Scientist: Which surface of the target, diphthamide biosynthesis protein 3, does this nanobody cover?

Colleague: It covers the acidic N-terminal stretch and a neighbouring patch of tyrosine, proline and cysteine. All the structures and binding outcomes here are computed, not measured.

Scientist: The target sequence is: MSYDDVEIEDMEWNEELQAYTYPCPCGDLFQITKDDLKLGEEIARCPSCSLYITVIYNIEDFSDHNRNNKPLQPSNPQSLTVA

The starting nanobody is: QVQLQESGGGLVQAGGSLRLSCAASGSFDRLIVEGWYRQAPGKEREFVAGISSSGSTAYADSVKGRFTISRDNAKNTVYLQMNSLKPEDTAVYYCAVTVRYYYGSSGSGKTTEQYWGQGTQVTVSS

The two are predicted to dock like this:
Amino acid sequence: MSYDDVEIEDMEWNEELQAYTYPCPCGDLFQITKDDLKLGEEIARCPSCSLYITVIYNIEDFSDHNRNNKPLQPSNPQSLTVA
Amino acid sequence: QVQLQESGGGLVQAGGSLRLSCAASGSFDRLIVEGWYRQAPGKEREFVAGISSSGSTAYADSVKGRFTISRDNAKNTVYLQMNSLKPEDTAVYYCAVTVRYYYGSSGSGKTTEQYWGQGTQVTVSS
Repeated sequence: MSYDDVEIEDMEWNEELQAYTYPCPCGDLFQITKDDLKLGEEIARCPSCSLYITVIYNIEDFSDHNRNNKPLQPSNPQSLTVA
Repeated sequence: QVQLQESGGGLVQAGGSLRLSCAASGSFDRLIVEGWYRQAPGKEREFVAGISSSGSTAYADSVKGRFTISRDNAKNTVYLQMNSLKPEDTAVYYCAVTVRYYYGSSGSGKTTEQYWGQGTQVTVSS
């Protein structure tokens, strides 16, 4: 069972790792790479303990082919409801 | 800034119970992690129990079934109910919080800070 459900907007982006991070109670960081997010992965795991979190995000925001097809509207209501 | 005030430690015989409290005060934009940690003599500090902002709990294997973490949001206080105590539970117990502060635009100006209590001694005699 995941420790928490975390919206990706609340995670910290690490440009060098190309991964989002979030504090783990054990003192380390939950991590999920951008590549994993593009594949639909929802689990960010802690490298030091067995805890994990479920990451809430819209996979279409991470698809390279969808970047050119996004509508002119500034927001996606489905992203708000997934929050 | 967040301040943590721990209470409830003491000396207890094996098989007994204690309830630790950690009252938090101060300000932050978001609570990320709140939990209890302990350090026995000659050992590294270890995770004991945590409670997420949504109320989900996690426990170290050594305390599962014996310890229960809970939160009273109205009092900004976290509790650790410790039952069936064993001599190996003897340690200094610390509460800690990890919080978020936002500056400027969302996500672009945020910091994450961790605060610790002073610790409270729990001694379990055989």

Numbering each chain sequentially, with no antibody scheme, what meets what?

Colleague: The binder's CDR2 lies along target Tyr3 and Asp4. CDR1 and the framework cover target Tyr22, Pro23, Pro25 and Cys26, while CDR3 and CDR1's Arg30 face the stretch from Glu9 to Glu12. Each mutant is compared with the baseline, the best design so far.

Scientist: What does Y102R do in the binder's CDR3?

Colleague: It is expected to hurt. Tyr102 hydrogen-bonds to target Asp10. Arginine might seem a natural partner for that acid, but the mutant has no reliable placement, so charge alone apparently cannot replace the tyrosine.

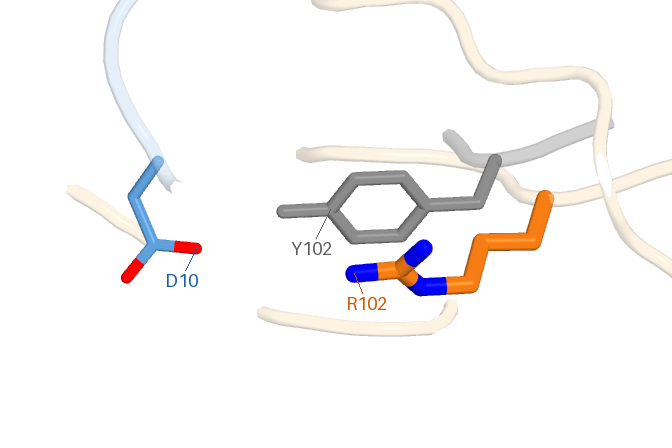
Y102R is shown beside target Asp10, with the old side chain gray, the new one orange and target residues blue. The close-ups each come from a single predicted structure, whose polar contacts are dashed; the text counts only contacts that most of the models share.

Scientist: And T57R, in CDR2?

Colleague: It is expected to make little difference. Thr57 only grazes target Tyr3, so there may be little to lose, though the mutant's pose is uncertain.

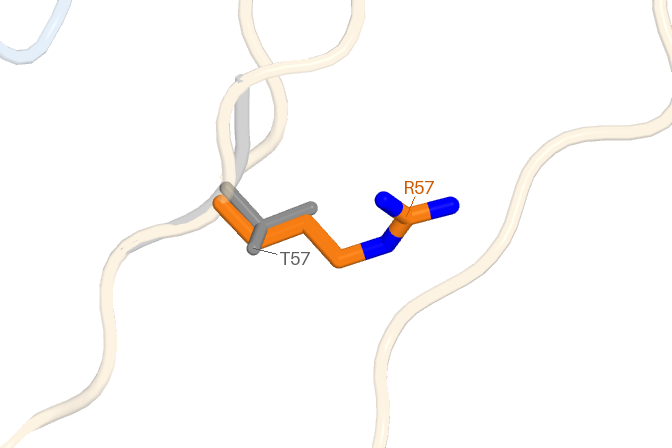
T57R is shown with no target residue near enough to draw.

Scientist: How about I32Y in CDR1?

Colleague: That one is expected to hurt. Ile32 rests against target Tyr22 and Pro23. With tyrosine no dependable pose emerges, perhaps because the larger ring fits that nonpolar patch poorly.

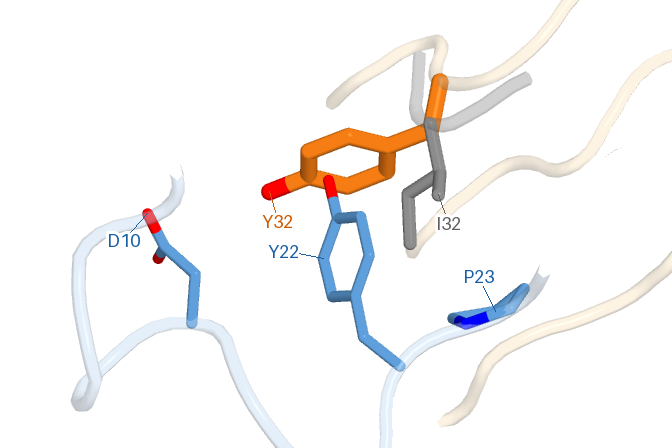
I32Y is shown with target Asp10, Tyr22 and Pro23.

Scientist: What about G50Y in CDR2?

Colleague: The ring is expected to hurt. Gly50 just brushes target Tyr3, and the mutant cannot be placed with confidence. I infer that there is little room for a large side chain.

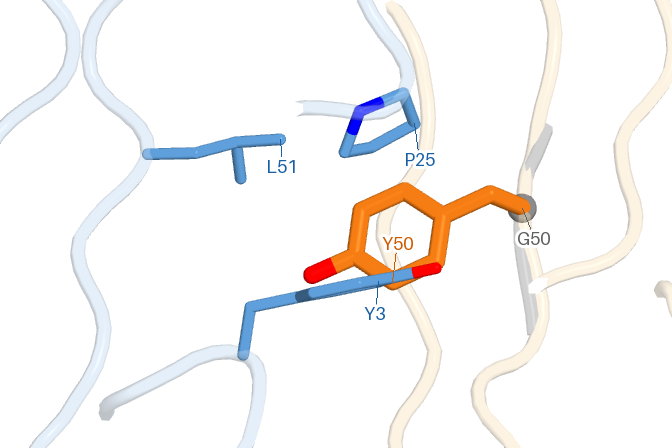
G50Y is shown with target Tyr3, Pro25 and Leu51.

Scientist: Does T57I matter?

Colleague: No real change is expected. The pose is again unresolved, but similar outcomes for threonine, arginine and isoleucine suggest that this side chain, at the edge of target Tyr3, contributes little.

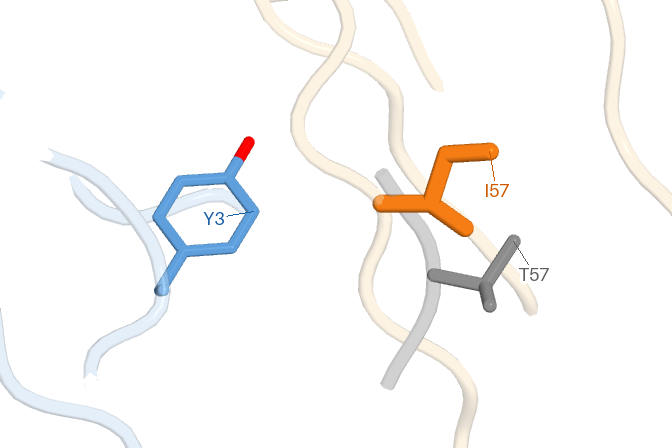
T57I is shown with target Tyr3.

Scientist: And S56G, next door?

Colleague: It is expected to help, and becomes the baseline. Ser56 lies against target Tyr3, whereas glycine hardly reaches it. The contacts don't explain the gain.

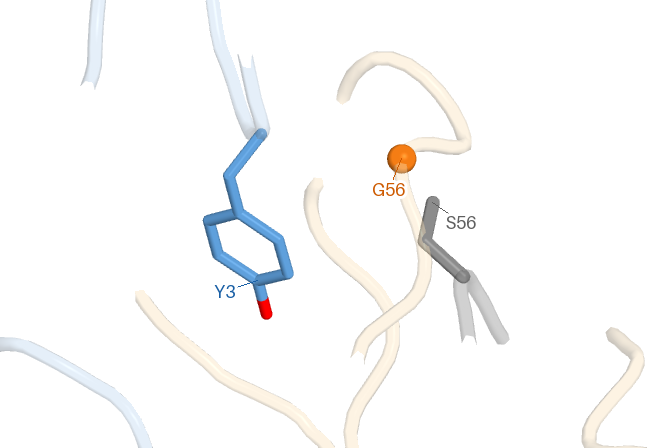
S56G is shown with target Tyr3.

Scientist: What about V33W+E113F?

Colleague: The pair is expected to hurt badly. In CDR1, Val33 sits against target Pro25, while CDR3's Glu113 has no lasting contact. The mutant lacks a trustworthy pose. Tryptophan may crowd the proline, but either mutation could be responsible.

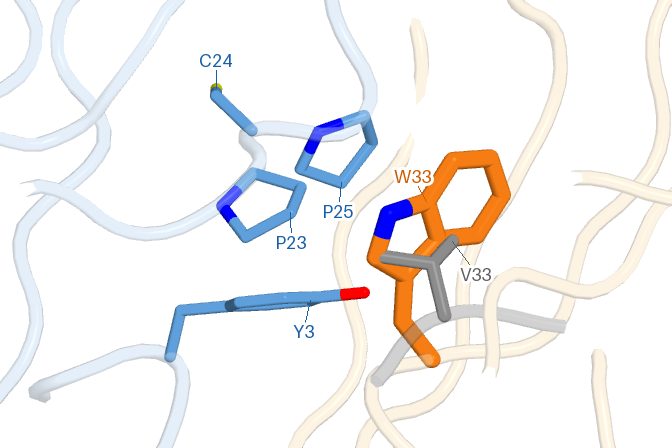
V33W is shown with target Tyr3, Pro23, Cys24 and Pro25.

Scientist: And S52Q+R100K?

Colleague: Together they are expected to hurt. CDR2's Ser52 nestles against target Tyr3 and Asp4, with hydrogen bonds to Tyr3 that involve the backbone. CDR3's Arg100 bonds to the backbone of target Asp10. The mutant's placement is unclear, and the two effects can't be separated.

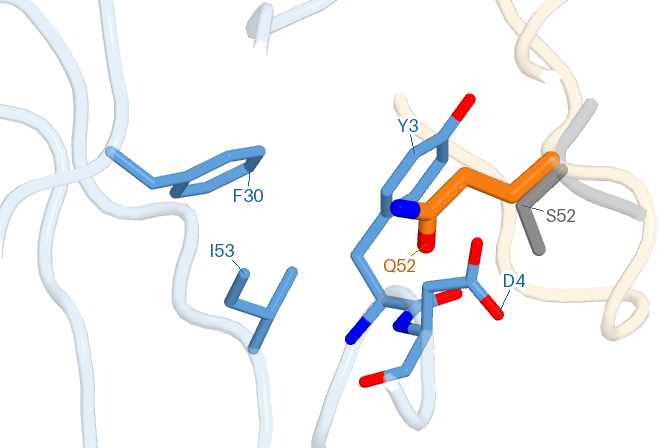
S52Q is shown with target Tyr3, Asp4, Phe30 and Ile53.

Scientist: How does T112F fare in CDR3?

Colleague: It is expected to hurt. Thr112 skims target Glu12 and Pro23. Phenylalanine could add nonpolar contact, but it yields no settled pose, so the ring may be too bulky.

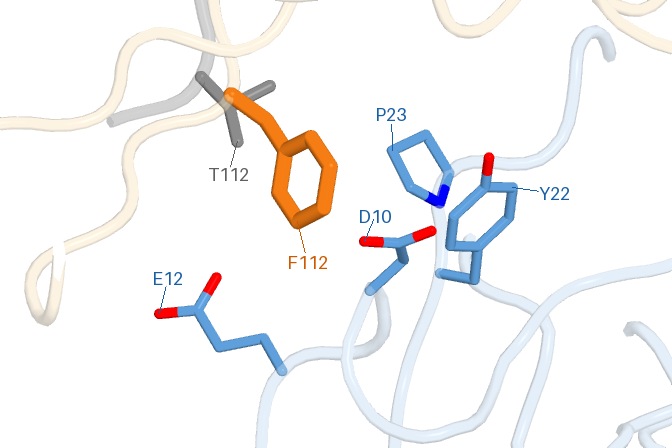
T112F is shown with target Asp10, Glu12, Tyr22 and Pro23.

Scientist: What does V33T do?

Colleague: This mutation is expected to help greatly, and it is carried forward. Threonine is about the size of valine and keeps the contact with target Pro25, but it also touches and hydrogen-bonds to target Tyr3. The binder's Ile51 gains a backbone hydrogen bond to Tyr3 too. Swapping a methyl for a hydroxyl seems to secure that tyrosine without added bulk.

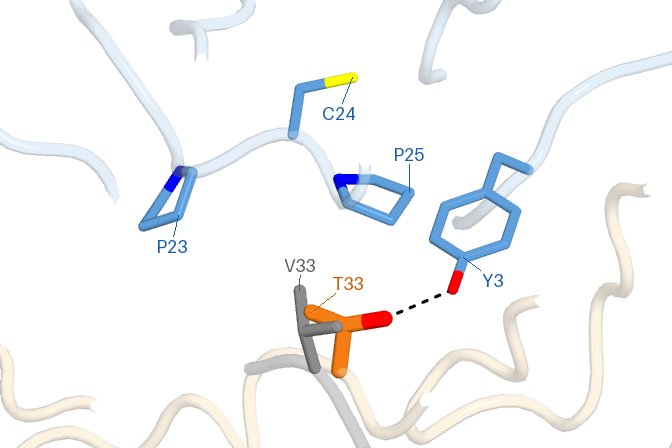
V33T is shown with target Tyr3, Pro23, Cys24 and Pro25.

Scientist: And G56R+T112I?

Colleague: They are expected to help, so both join the baseline. Where glycine scarcely met target Tyr3, Arg56 lies against Met1 and Tyr3, hydrogen-bonds to Ser2, including its backbone, and forms a salt bridge with Asp5. Ile112 turns a glancing contact with target Pro23 into proper packing. The pose shifts, and binder Lys110 gains a salt bridge with target Glu12, while Arg30 loses some packing against Asp10. This mutant alone can't divide the credit.

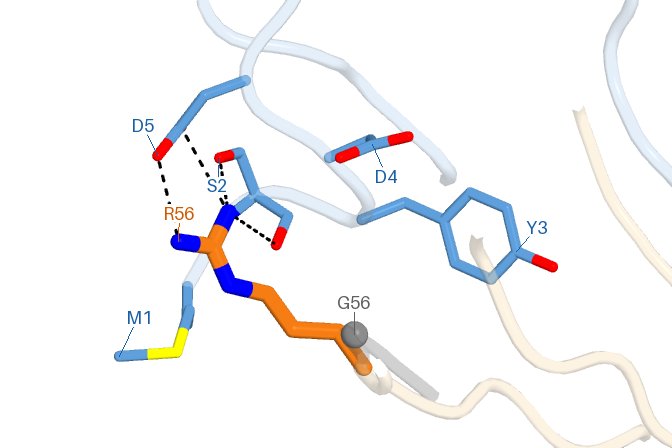
G56R is shown with target Met1, Ser2, Tyr3, Asp4 and Asp5.

Scientist: What happens with R56L?

Colleague: It is expected to hurt severely. Leucine still meets target Tyr3 but gives up Met1, Ser2 and Asp5. The pose moves, and binder Ser53 loses a hydrogen bond to target Asp4. Nonpolar bulk seems a poor substitute for arginine's polar tip.

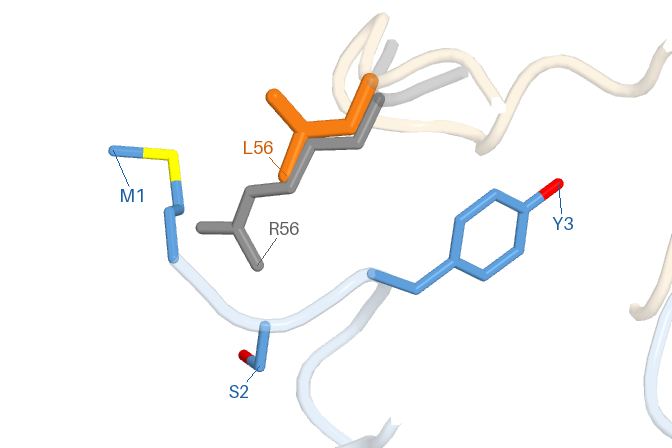
R56L is shown with target Met1, Ser2 and Tyr3.

Scientist: And R56S?

Colleague: Restoring serine is expected to hurt, though less than leucine. It too keeps only the contact with target Tyr3, presumably being too short to span Ser2 and Asp5. Since Ile112 is still present, this shows that arginine makes its own contribution to the prediction.

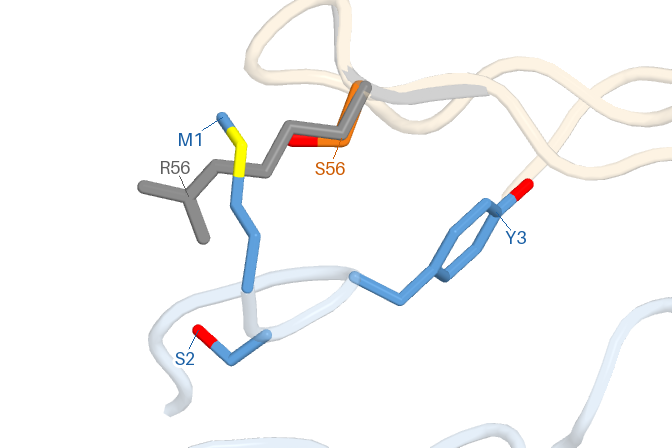
R56S is shown with target Met1, Ser2 and Tyr3.

Scientist: What about R56K+K110F?

Colleague: That combination is expected to hurt a great deal. Lys56 keeps the packing against target Met1 and Tyr3 but, despite its charge, misses the bonds to Ser2 and Asp5. Phe110 rests on target Asp10 and Glu12, giving up lysine's salt bridge to Glu12 and its hydrogen bonds to the Glu9 and Met11 backbone. Binder Arg100 also trades a Glu12 salt bridge for packing on Asp10. Polar bonds vanish at both sites, so neither mutation takes sole blame.

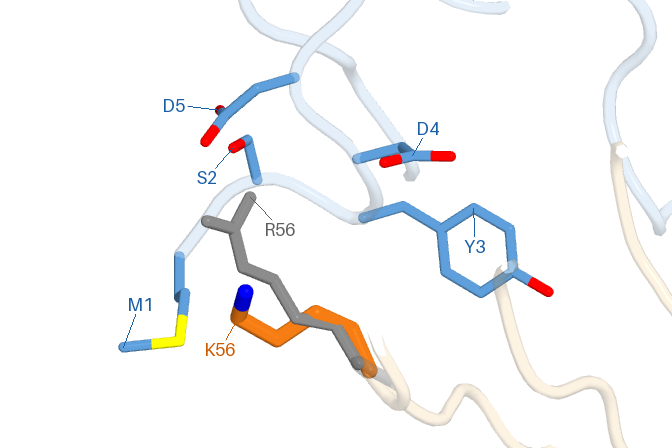
R56K is shown with target Met1, Ser2, Tyr3, Asp4 and Asp5.

Scientist: How does S52R fare?

Colleague: It is expected to hurt heavily. Serine fits closely against target Tyr3 and Asp4, and with arginine the complex has no convincing arrangement. As may be true of glutamine, a longer side chain probably disturbs the close backbone approach, even with an acid nearby.

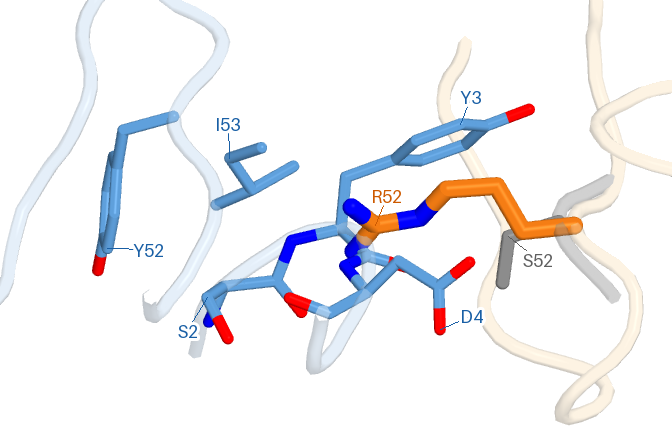
S52R is shown with target Ser2, Tyr3, Asp4, Tyr52 and Ile53.

Scientist: And R30S+K110R?

Colleague: The expected effect is about neutral, so the baseline stays. Ser30 drops arginine's salt bridge with target Asp10. Arg110 keeps the Glu12 salt bridge and the bond to Glu9's backbone, but not the one to Met11. Binder Arg100 again swaps its Glu12 bridge for packing on Asp10. The lost contacts may be dispensable, or the mutations may offset each other.

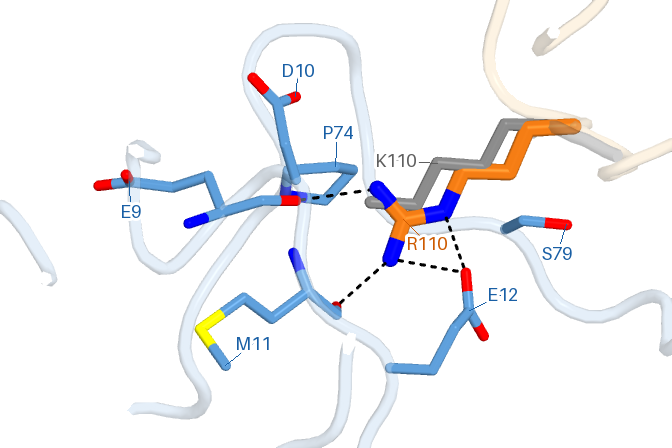
K110R is shown with target Glu9, Asp10, Met11, Glu12, Pro74 and Ser79.

Scientist: What about Y102K+K110R?

Colleague: They are expected to leave binding much as it is, and are not kept. Neither new residue holds a steady contact, so their bonds to the target's Glu9 to Glu12 stretch disappear. Instead, binder Phe47 meets target Leu80, while binder Thr57 and Tyr59 make backbone hydrogen bonds with Ala83 and Thr81. These contacts with the target's tail may compensate, so the original bonds could still matter.

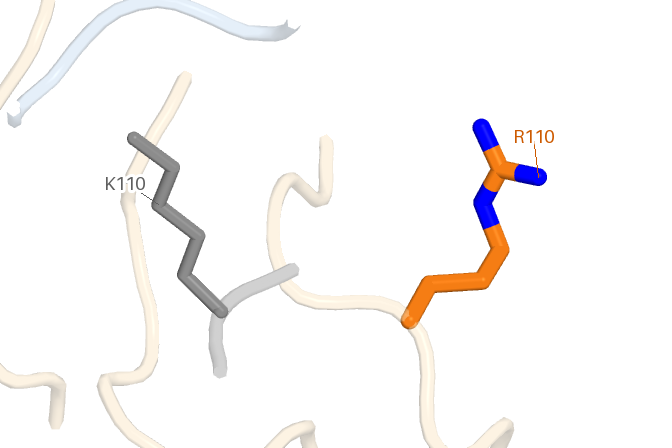
K110R is shown with no target residue within drawing range.

Scientist: And R30T+S54T?

Colleague: This mutant is expected to hurt. Thr30 forfeits the salt bridge with target Asp10, and binder Arg100 loses its bridge with Glu12. In CDR2, Thr54 preserves serine's hydrogen bond to target Asp4. Both bridges also go in the neutral R30S+K110R mutant, so the contacts don't fully explain the decline.

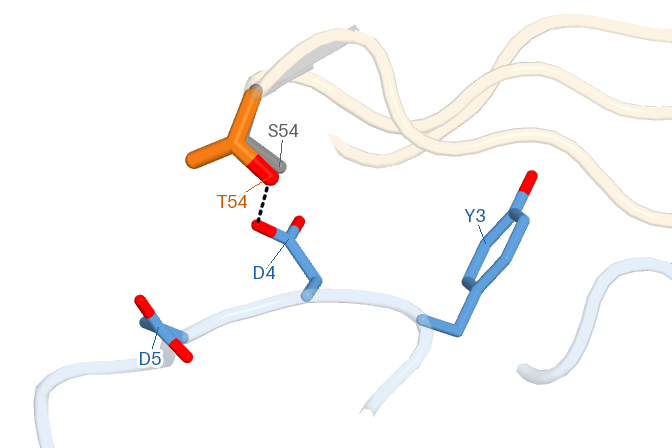
S54T is shown with target Tyr3, Asp4 and Asp5.

Scientist: What does T33V do?

Colleague: The reversal is expected to hurt sharply. Valine lies against target Pro23 and Pro25, and binder Arg30 regains packing on Asp10, but the hydrogen bond to target Tyr3 is gone. Mutations in both directions thus point to threonine's hydroxyl.

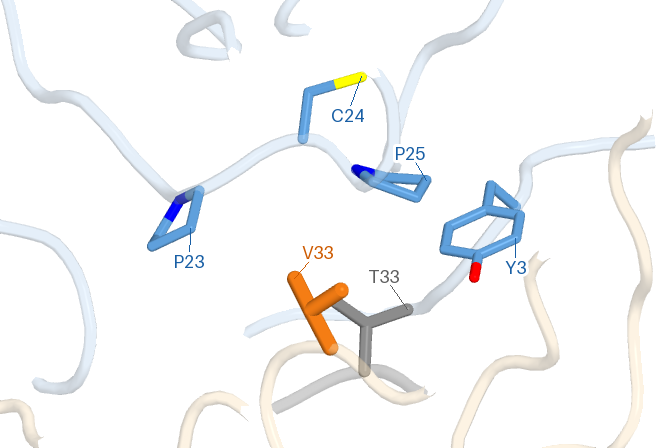
T33V is shown with target Tyr3, Pro23, Cys24 and Pro25.

Scientist: Which design comes out best overall?

Colleague: The one carrying V33T+S56R+T112I. It has a confidently modelled interface and is predicted to bind far better than the start.

Its sequence is: QVQLQESGGGLVQAGGSLRLSCAASGSFDRLITEGWYRQAPGKEREFVAGISSSGRTAYADSVKGRFTISRDNAKNTVYLQMNSLKPEDTAVYYCAVTVRYYYGSSGSGKTIEQYWGQGTQVTVSS

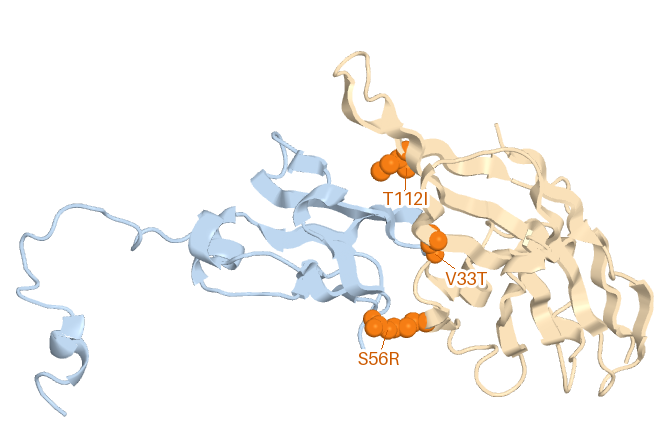
The whole final complex is shown with the target pale blue, the binder pale orange and the side chains that differ from the start as orange spheres.

Scientist: So what does this target want from a binder?

Colleague: The predictions favor a close, polar grip on its N-terminus. Binder Thr33 supplies a small hydroxyl for target Tyr3, and Arg56 offers the reach and charge to join Met1, Ser2 and Asp5. A compact Ser52 lies along Tyr3, with Ser53 and Ser54 bonding to Asp4.

Over target Tyr22 and Pro23, they favor medium-sized nonpolar side chains, Ile32 and perhaps Ile112, whose effect is never isolated. Framework Tyr37 and Phe47 hold Pro25. The acidic stretch from Glu9 to Glu12 pairs with Tyr102 and the basic Arg30, Arg100 and Lys110, though some changes there are tolerated.

They disfavor aromatic rings at binder positions 32, 50 and 112, long side chains at 52, valine at 33, and leucine or serine at 56. Positive charge alone is not enough, even on this acidic surface: it appears to pay only where the side chain fits and reaches a partner.